# Mutating a minibinder against a GAF domain-containing protein

Target, a GAF domain-containing protein from Armatimonadota: MVSPDTGSALLARIEDVIAATPGRDAAVLAALRLVAERLPHYRWVGVYLLDVGMLNLGPYVGEPTEHTLIPVGQGVCGTAVALKQNQVVSDVRTLDNYLACSALTRSEIVVLIRDPATGTILGQIDADGHEVGAFDASDEAFLEQVAARFAPLYTHGR

Starting binder, 63 residues: NPDDFSEEIFKEAMEDLKALVKEYGDEMTDEQMLDILLFAYGDKLSDKSKDDFKEKMRELLNQ

Predicted structure:
């Protein structure tokens, strides 16, 4: 859960740190660190970038993962791209063949990063929680706003 | 005896399946496409209704 006041304050800090941090990946990482620091239910939070049917791991905060390259259609992340829909999973143990990177993960949220001009999917924000139901509609709404701040970074300097 | 999943979930899943077949039908197996639907809808389904859901979606693929 992310309250509107917490979300708004955090977004303002994210805008400031992106503006102050040279380099796309460094700016995104700095923003993700603010998310993880302020929202402790985000036990892992990162970005995957879509390139020719594959999601490539970008900046992240949390334990290392073996899932550095995820095909479209695989797992929660690949499902989000295949269906062109955000994914909010309250309990990952209800999913067969879940791409488990940690035995502690219980919930996951994936929010697409879209070019606002074209709607093209550029990538996604992916977050894991250690509690069932860690993410709800307030987290989805907050992460959509974070994704909107990341999108210009991935549409420029290609 | 009420369904374990709603008509709305079934209708949405049918539309998603059609879109998957159109875009990925040459690249994905039927089981891969069904697994995508279970990832998207699975936390809204009991274990029993997941089997029923998957079988109903498989029937649509075979048409």
């Amino acid at each position: 859960m992310v309250s509107p006041d917490t979300g708004s304050a955090l977004l303002a800090r994210i805008e400031d740190v992106i503006a102050a941090t040279p380099g796309r990946d460094a700016a995104v990482l700095a923003a993700l660190r603010l998310v993880a620091e302020r929202l402790p239910h985000y036990r892992w939070v990162g970005v995957y970038l879509l390139d020719v049917g594959m999601l490539n791991l970008g900046p992240y905060v949390g334990e290392p993962t073996e899932h550095t390259l995820i095909p479209v259609g695989q797992g929660v992340c690949g499902t989000a791209v295949a269906l062109k829909q955000n994914q909010v999973v309250s309990d990952v143990r209800t999913l067969d063949n879940y791409l488990a990177c940690s035995a502690l993960t219980r919930s996951e949220i994936v929010v697409l990063i879209r070019d606002p001009a074209t709607g093209t999917i550029l990538g996604q924000i992916d977050a894991d929680g250690h509690e069932v139901g860690a993410f709800d509609a307030s987290d989805e709404a907050f992460l959509e706003q974070v994704a909107a701040r990341f999108a210009p970074l991935y549409t420029h300097g290609r | 005896n009420p369904d374990d999943f709603s008509e709305e979930i079934f209708k949405e899943a049918m539309e998603d399946l059609k879109a998957l077949v159109k875009e990925y039908g040459d690249e994905m197996t039927d089981e891969q496409m069904l697994d995508i639907l279970l990832f998207a809808y699975g936390d809204k389904l009991s274990d029993k209704s997941k089997d029923d859901f998957k079988e109903k979606m498989r029937e649509l693929l075979n048409q």

The site lies between target Val72 and Tyr98. It includes helical residues such as Thr79, Ala82 and Leu83, a strand from Gln87 to Val89, and neighbouring loops. All mutations are in the binder, and residues numbered 72 and above are the target's.

Nothing here is measured; every structure and effect is a prediction. Each variant is built on the best design so far, the incumbent, and compared with it.

## Leu38 to Met, Lys50 to His

Q: These residues sit in helices 2 and 3 of the starting binder, which has no reliable pose to show contacts. Which way do the mutations shift predicted affinity?

A: Upward, and both are kept. A pose emerges, with His50 against target Thr94 and Met38 grazing Leu95. These contacts may help seat the binder, though neither mutation can be credited alone.

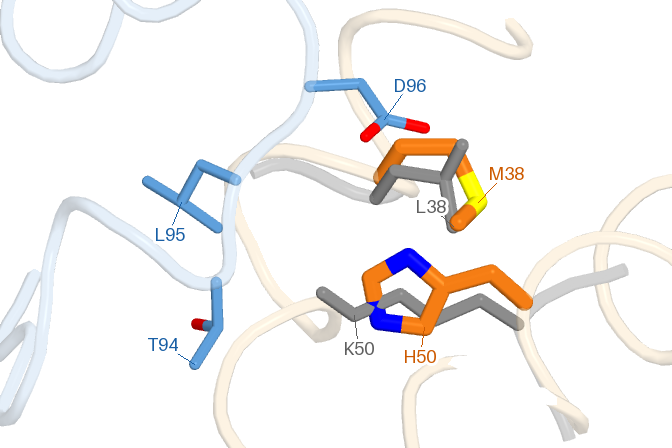
Leu38 to Met and Lys50 to His near Thr94 and Leu95, with old side chains gray, new ones orange and target residues blue. In every panel, a dashed line is a polar contact in that particular model; the discussion ignores those that don't recur across predictions.

## Phe39 to Met

Q: Phe39, in helix 2, rests on target Gly75, Val76, Thr79, Leu95 and Tyr98. Is methionine good or bad for predicted binding?

A: Very bad. The pose becomes uncertain. This incumbent may depend on the broad, rigid ring to hold its place.

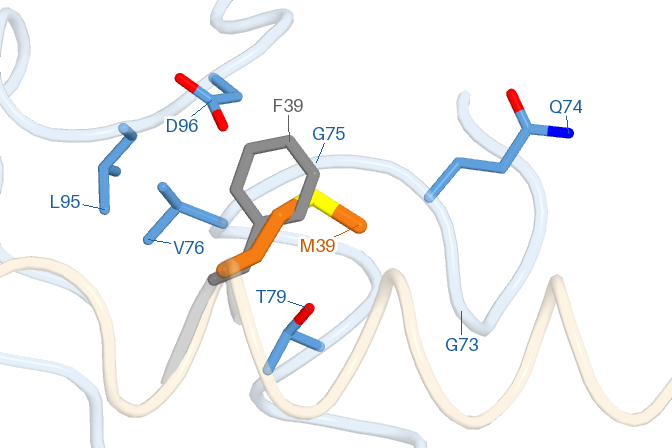
Phe39 to Met, overlaid on the incumbent's pose, near Val76, Thr79 and Leu95.

## Asp16 to Gly, Gly42 to Ala

Q: Asp16, in helix 1, touches target Leu83 and hydrogen-bonds to Gln85; Gly42, in helix 2, skims Thr94 and Leu95. Would this variant hurt the modelled grip?

A: Yes, severely, leaving no dependable pose. Glycine removes a hydrogen-bonding side chain and may loosen the helix, while alanine could crowd the target. Either could be responsible.

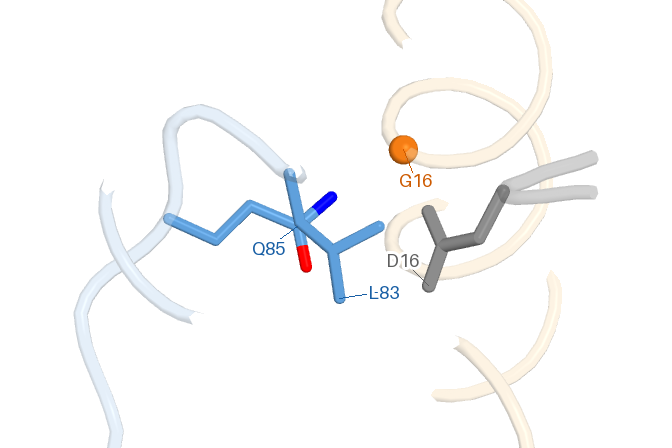
Asp16 to Gly beside Leu83 and Gln85.

## Asp16 to Asn

Q: Asp16 still meets target Leu83 and Gln85. What is asparagine's predicted effect on binding?

A: Negative. Asn16 keeps both the packing and the hydrogen bond, and binder Ile36 gains a contact with Ala82. The contacts do not explain the loss.

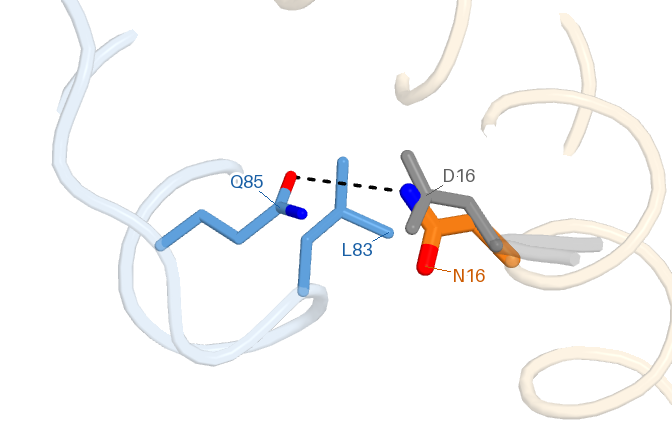
Asp16 to Asn beside Leu83 and Gln85.

## Glu23 to Asp, Ala40 to Met

Q: Glu23, in helix 1, forms a salt bridge with target Lys84; Ala40, in helix 2, brushes Thr79, Leu83 and Gln87. Is this pair favourable or unfavourable for predicted binding?

A: Unfavourable, with no settled pose. The shorter aspartate may fall short of Lys84, or methionine may be too bulky for alanine's space.

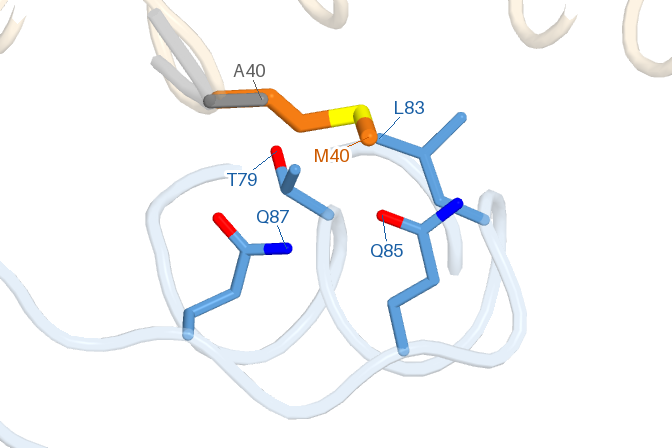
Ala40 to Met, overlaid on the incumbent's pose, near Thr79, Leu83 and Gln87.

## Met28 to Phe

Q: Met28, in the loop after helix 1, lies against target Val72. Does phenylalanine improve on the incumbent's predicted binding?

A: Yes, greatly, and it is carried forward. Phe28 covers Gly73 as well as Val72. Glycine leaves its backbone exposed, which probably suits a flat ring.

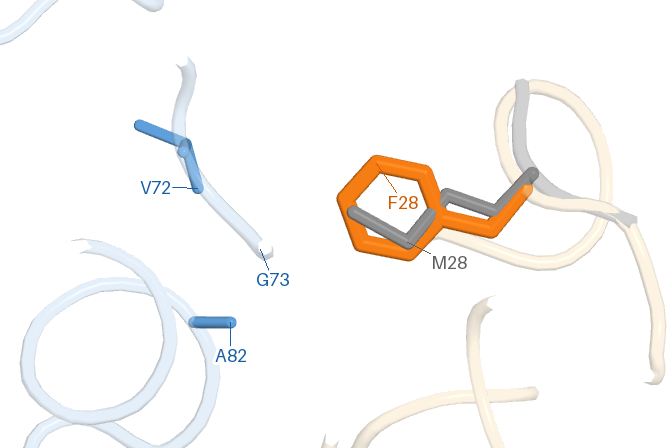
Met28 to Phe near Val72, Gly73 and Ala82.

## Asp43 to Gly

Q: Asp43, in helix 2, contacts target Val89 and Ser90 and hydrogen-bonds to the backbone of Ser90 and Asp91. Which way does glycine move affinity?

A: Downward; affinity likely drops. Gly43 makes only glancing contact with Thr94 and Leu95. Losing the carboxylate, a good acceptor for backbone NH groups, probably releases an anchor.

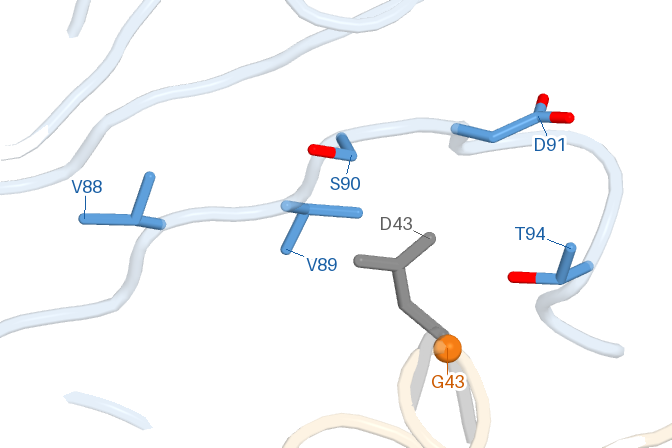
Asp43 to Gly near Val89, Ser90, Asp91 and Thr94.

## Leu20 to Ile, Ile36 to Asn

Q: Leu20, in helix 1, packs against target Ala82 and Leu83; Ile36, in helix 2, against Gly73, Thr79 and Leu83. Is the pair good or bad for computed binding?

A: Very bad, and no clear pose remains. Asparagine puts a polar amide into a largely nonpolar contact, and isoleucine's branching may fit less well than leucine's. Their shares cannot be separated.

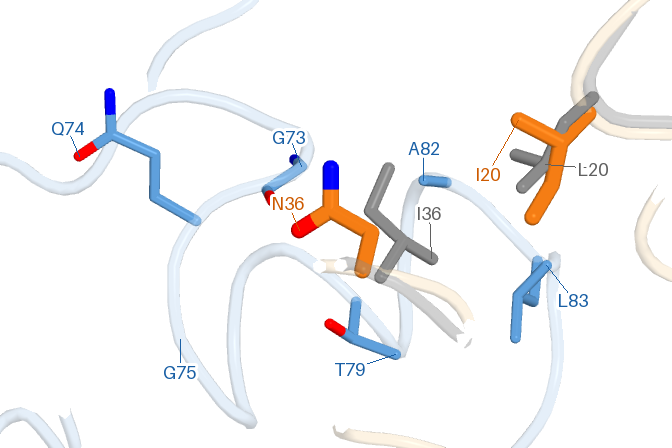
Leu20 to Ile and Ile36 to Asn, overlaid on the incumbent's pose, near Thr79, Ala82 and Leu83.

## Lys44 to Leu

Q: Lys44, in helix 2, has no consistent contact with the target. Would leucine hurt the predicted grip?

A: Yes, badly, and the binder cannot be placed reliably. No lost contact accounts for this, though the position may need a polar or charged side chain.

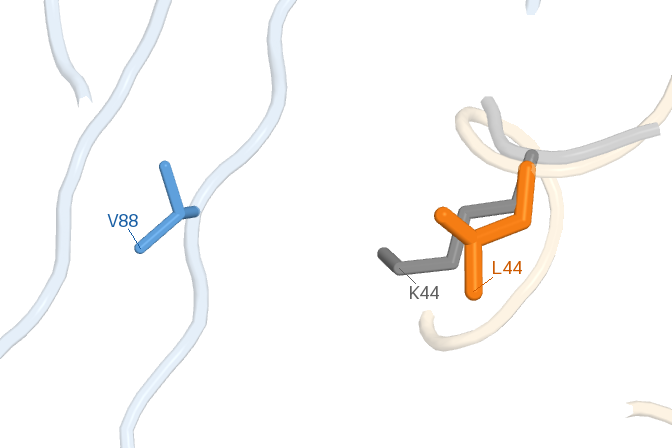
Lys44 to Leu, overlaid on the incumbent's pose, near Val88.

## Asp16 to Arg, Met38 to His

Q: Asp16 engages target Leu83 and Gln85, while Met38 just reaches Leu95. What is the pair's expected effect on binding?

A: Strongly negative, with the pose in doubt. Arginine's length and reversed charge may suit the spot beside Gln85 poorly, but the more polar His38 could also contribute.

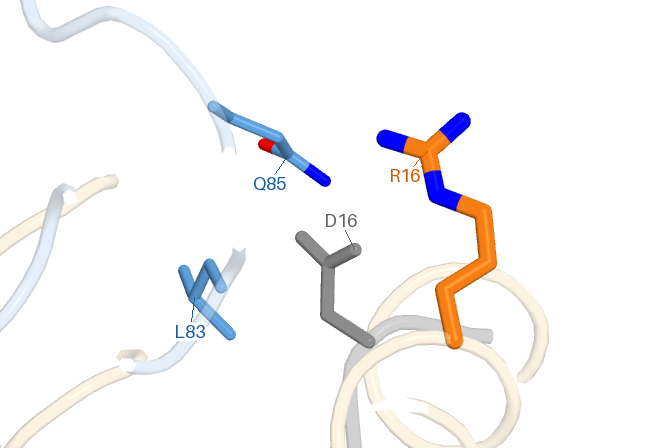
Asp16 to Arg, overlaid on the incumbent's pose, beside Leu83 and Gln85.

## Phe39 to Glu, Asp43 to Glu

Q: Phe39 covers target Gly75, Val76, Thr79, Leu95, Asn97 and Tyr98; Asp43 holds the backbone of Ser90 and Asp91. Are two glutamates favourable or unfavourable for modelled binding?

A: Highly unfavourable, and no trustworthy pose results. Glu39 would bury a charge on a mostly nonpolar patch, while Glu43 may overreach aspartate's hydrogen bonds.

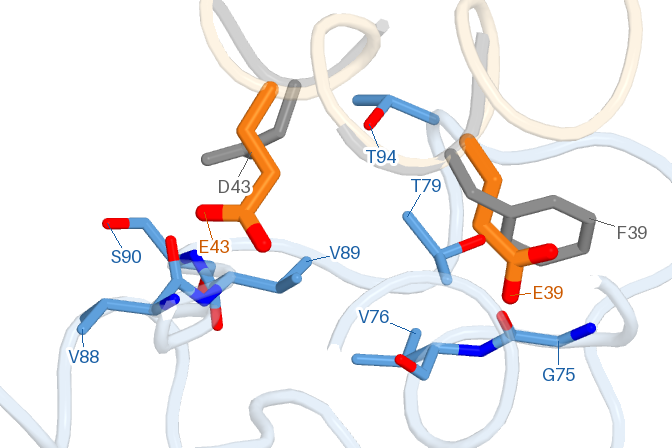
Phe39 to Glu and Asp43 to Glu, overlaid on the incumbent's pose, near Val76, Thr79, Val89 and Ser90.

## Phe39 to Lys

Q: Phe39 still spans the patch around target Val76 and Leu95. Is lysine a predicted improvement in binding?

A: No, a step backward. Lys39 keeps Gly75, Thr79 and Leu95 and hydrogen-bonds to the Asp96 backbone, but loses Val76, Asn97 and Tyr98. The new bond apparently cannot repay the lost packing and the cost of placing a charge here.

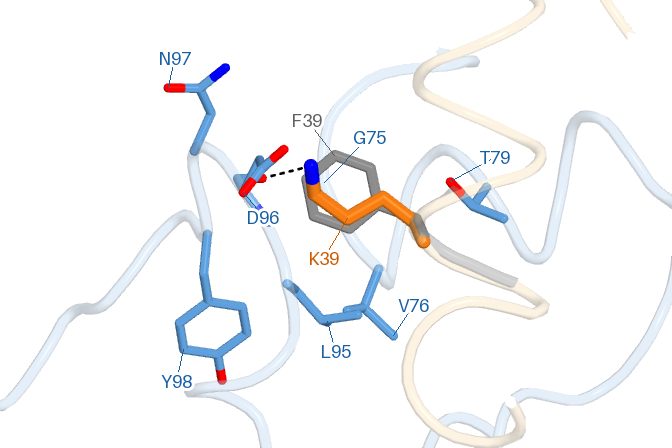
Phe39 to Lys near Val76, Thr79, Leu95 and Asp96.

## Asp16 to Asn, Phe39 to Met

Q: Asp16 meets target Leu83 and Gln85, and Phe39 the patch around Val76 and Leu95. In which direction do these mutations together shift affinity?

A: Upward; affinity likely rises, and both join the incumbent. Asn16 preserves aspartate's contacts. Met39 keeps Gly75, Val76, Thr79 and Leu95 while giving up Asn97 and Tyr98, and binder Lys44 gains a hydrogen bond to the Val88 backbone.

Each mutation fared worse alone, before Phe28 was present. That added anchor may let the binder settle differently around a flexible methionine, but the variants cannot distinguish this from cooperation between the two mutations.

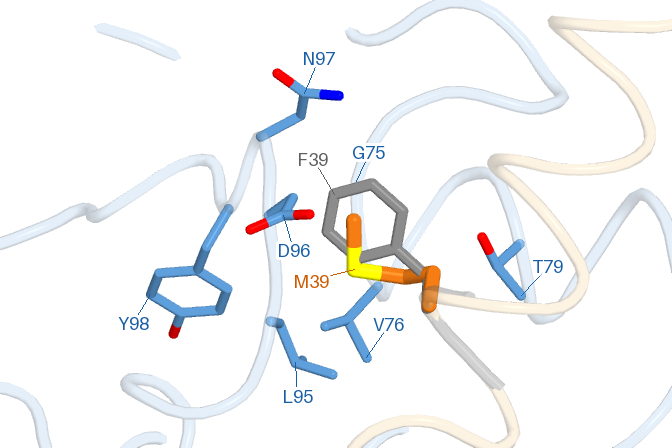
Phe39 to Met near Gly75, Val76, Thr79 and Leu95.

## Leu20 to Lys

Q: Leu20 sits on target Ala82 and Leu83. Is lysine good or bad for predicted binding?

A: Very bad; the model no longer settles on a pose. A charge probably suits this hydrophobic contact poorly, and nearby target Lys84 may repel it.

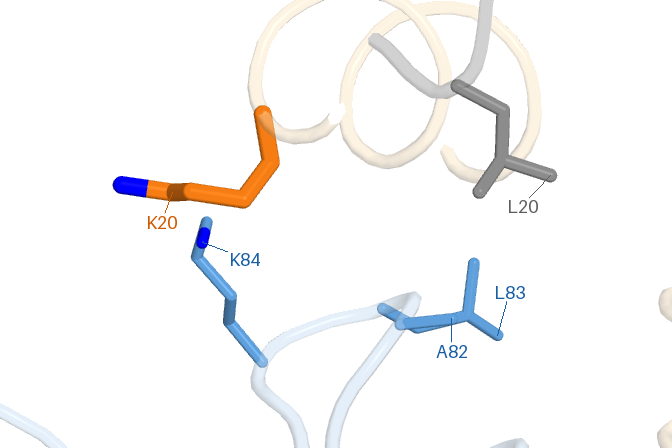
Leu20 to Lys, overlaid on the incumbent's pose, near Ala82, Leu83 and Lys84.

## Glu12 to Tyr, Met39 to Lys

Q: Glu12, in helix 1, grazes target Gln85; Met39 contacts Gly75, Val76, Thr79 and Leu95. Would this variant hurt the computed grip?

A: Yes, sharply, with no reliable placement. Lysine's earlier loss at position 39 makes it a suspect, although the bulky Tyr12 is never tested alone.

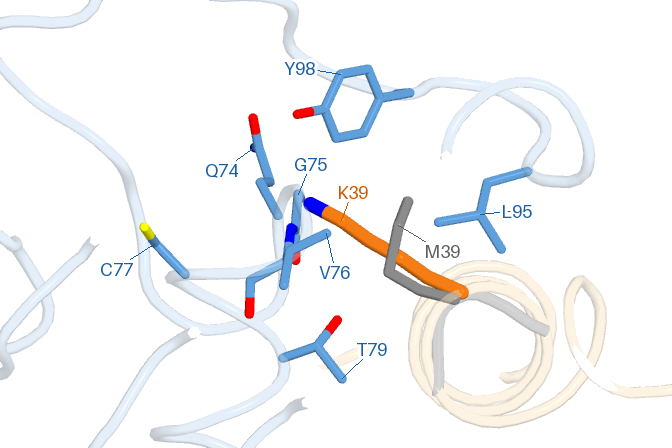
Met39 to Lys, overlaid on the incumbent's pose, near Val76, Thr79 and Leu95.

## Ile36 to Val

Q: Ile36 touches target Gly73, Thr79 and Leu83. What is valine's predicted effect on binding?

A: Neutral, so the incumbent keeps isoleucine. Val36 retains all these contacts, suggesting that a branched hydrophobic side chain matters more than the extra carbon.

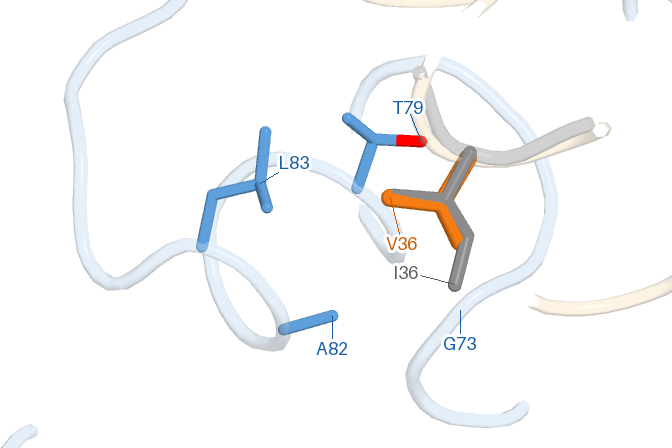
Ile36 to Val near Gly73, Thr79 and Leu83.

## What this target wants

The best design carries Asp16 to Asn, Met28 to Phe, Leu38 to Met, Phe39 to Met and Lys50 to His. It has a well-defined modelled interface and is predicted to bind far better than the start.

Final binder: NPDDFSEEIFKEAMENLKALVKEYGDEFTDEQMLDILMMAYGDKLSDKSHDDFKEKMRELLNQ

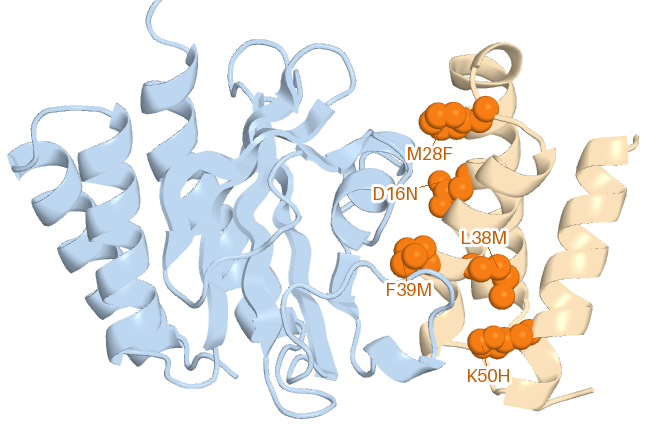
The final complex, with the target pale blue, the binder pale orange and side chains that differ from the start as orange spheres.

The predictions favour a hydrophobic centre. Binder Leu20 covers target Ala82 and Leu83, isoleucine or valine at 36 meets Gly73, Thr79 and Leu83, and position 39 needs a large nonpolar side chain for Val76 and Leu95. Methionine serves there alongside Asn16 and Phe28. An aromatic ring at 28, over Val72 and Gly73, gives the clearest single gain. The untested Tyr24 also packs against Val72 and Ala82, whereas Met38 and His50 are not among the final contacts.

Around this centre, the models favour polar partners: asparagine or aspartate at binder position 16 for target Gln85, Glu23 for Lys84, Asp43 for the Ser90 and Asp91 backbone, and Lys44 for the Val88 backbone.

They disfavour charges at 20 or 39, glycine at 43 and leucine at 44. Polarity at 36 and bulk at 40 are also suspect, though tested only in pairs. Even conservative mutations can change their predicted effect as the rest of the binder changes.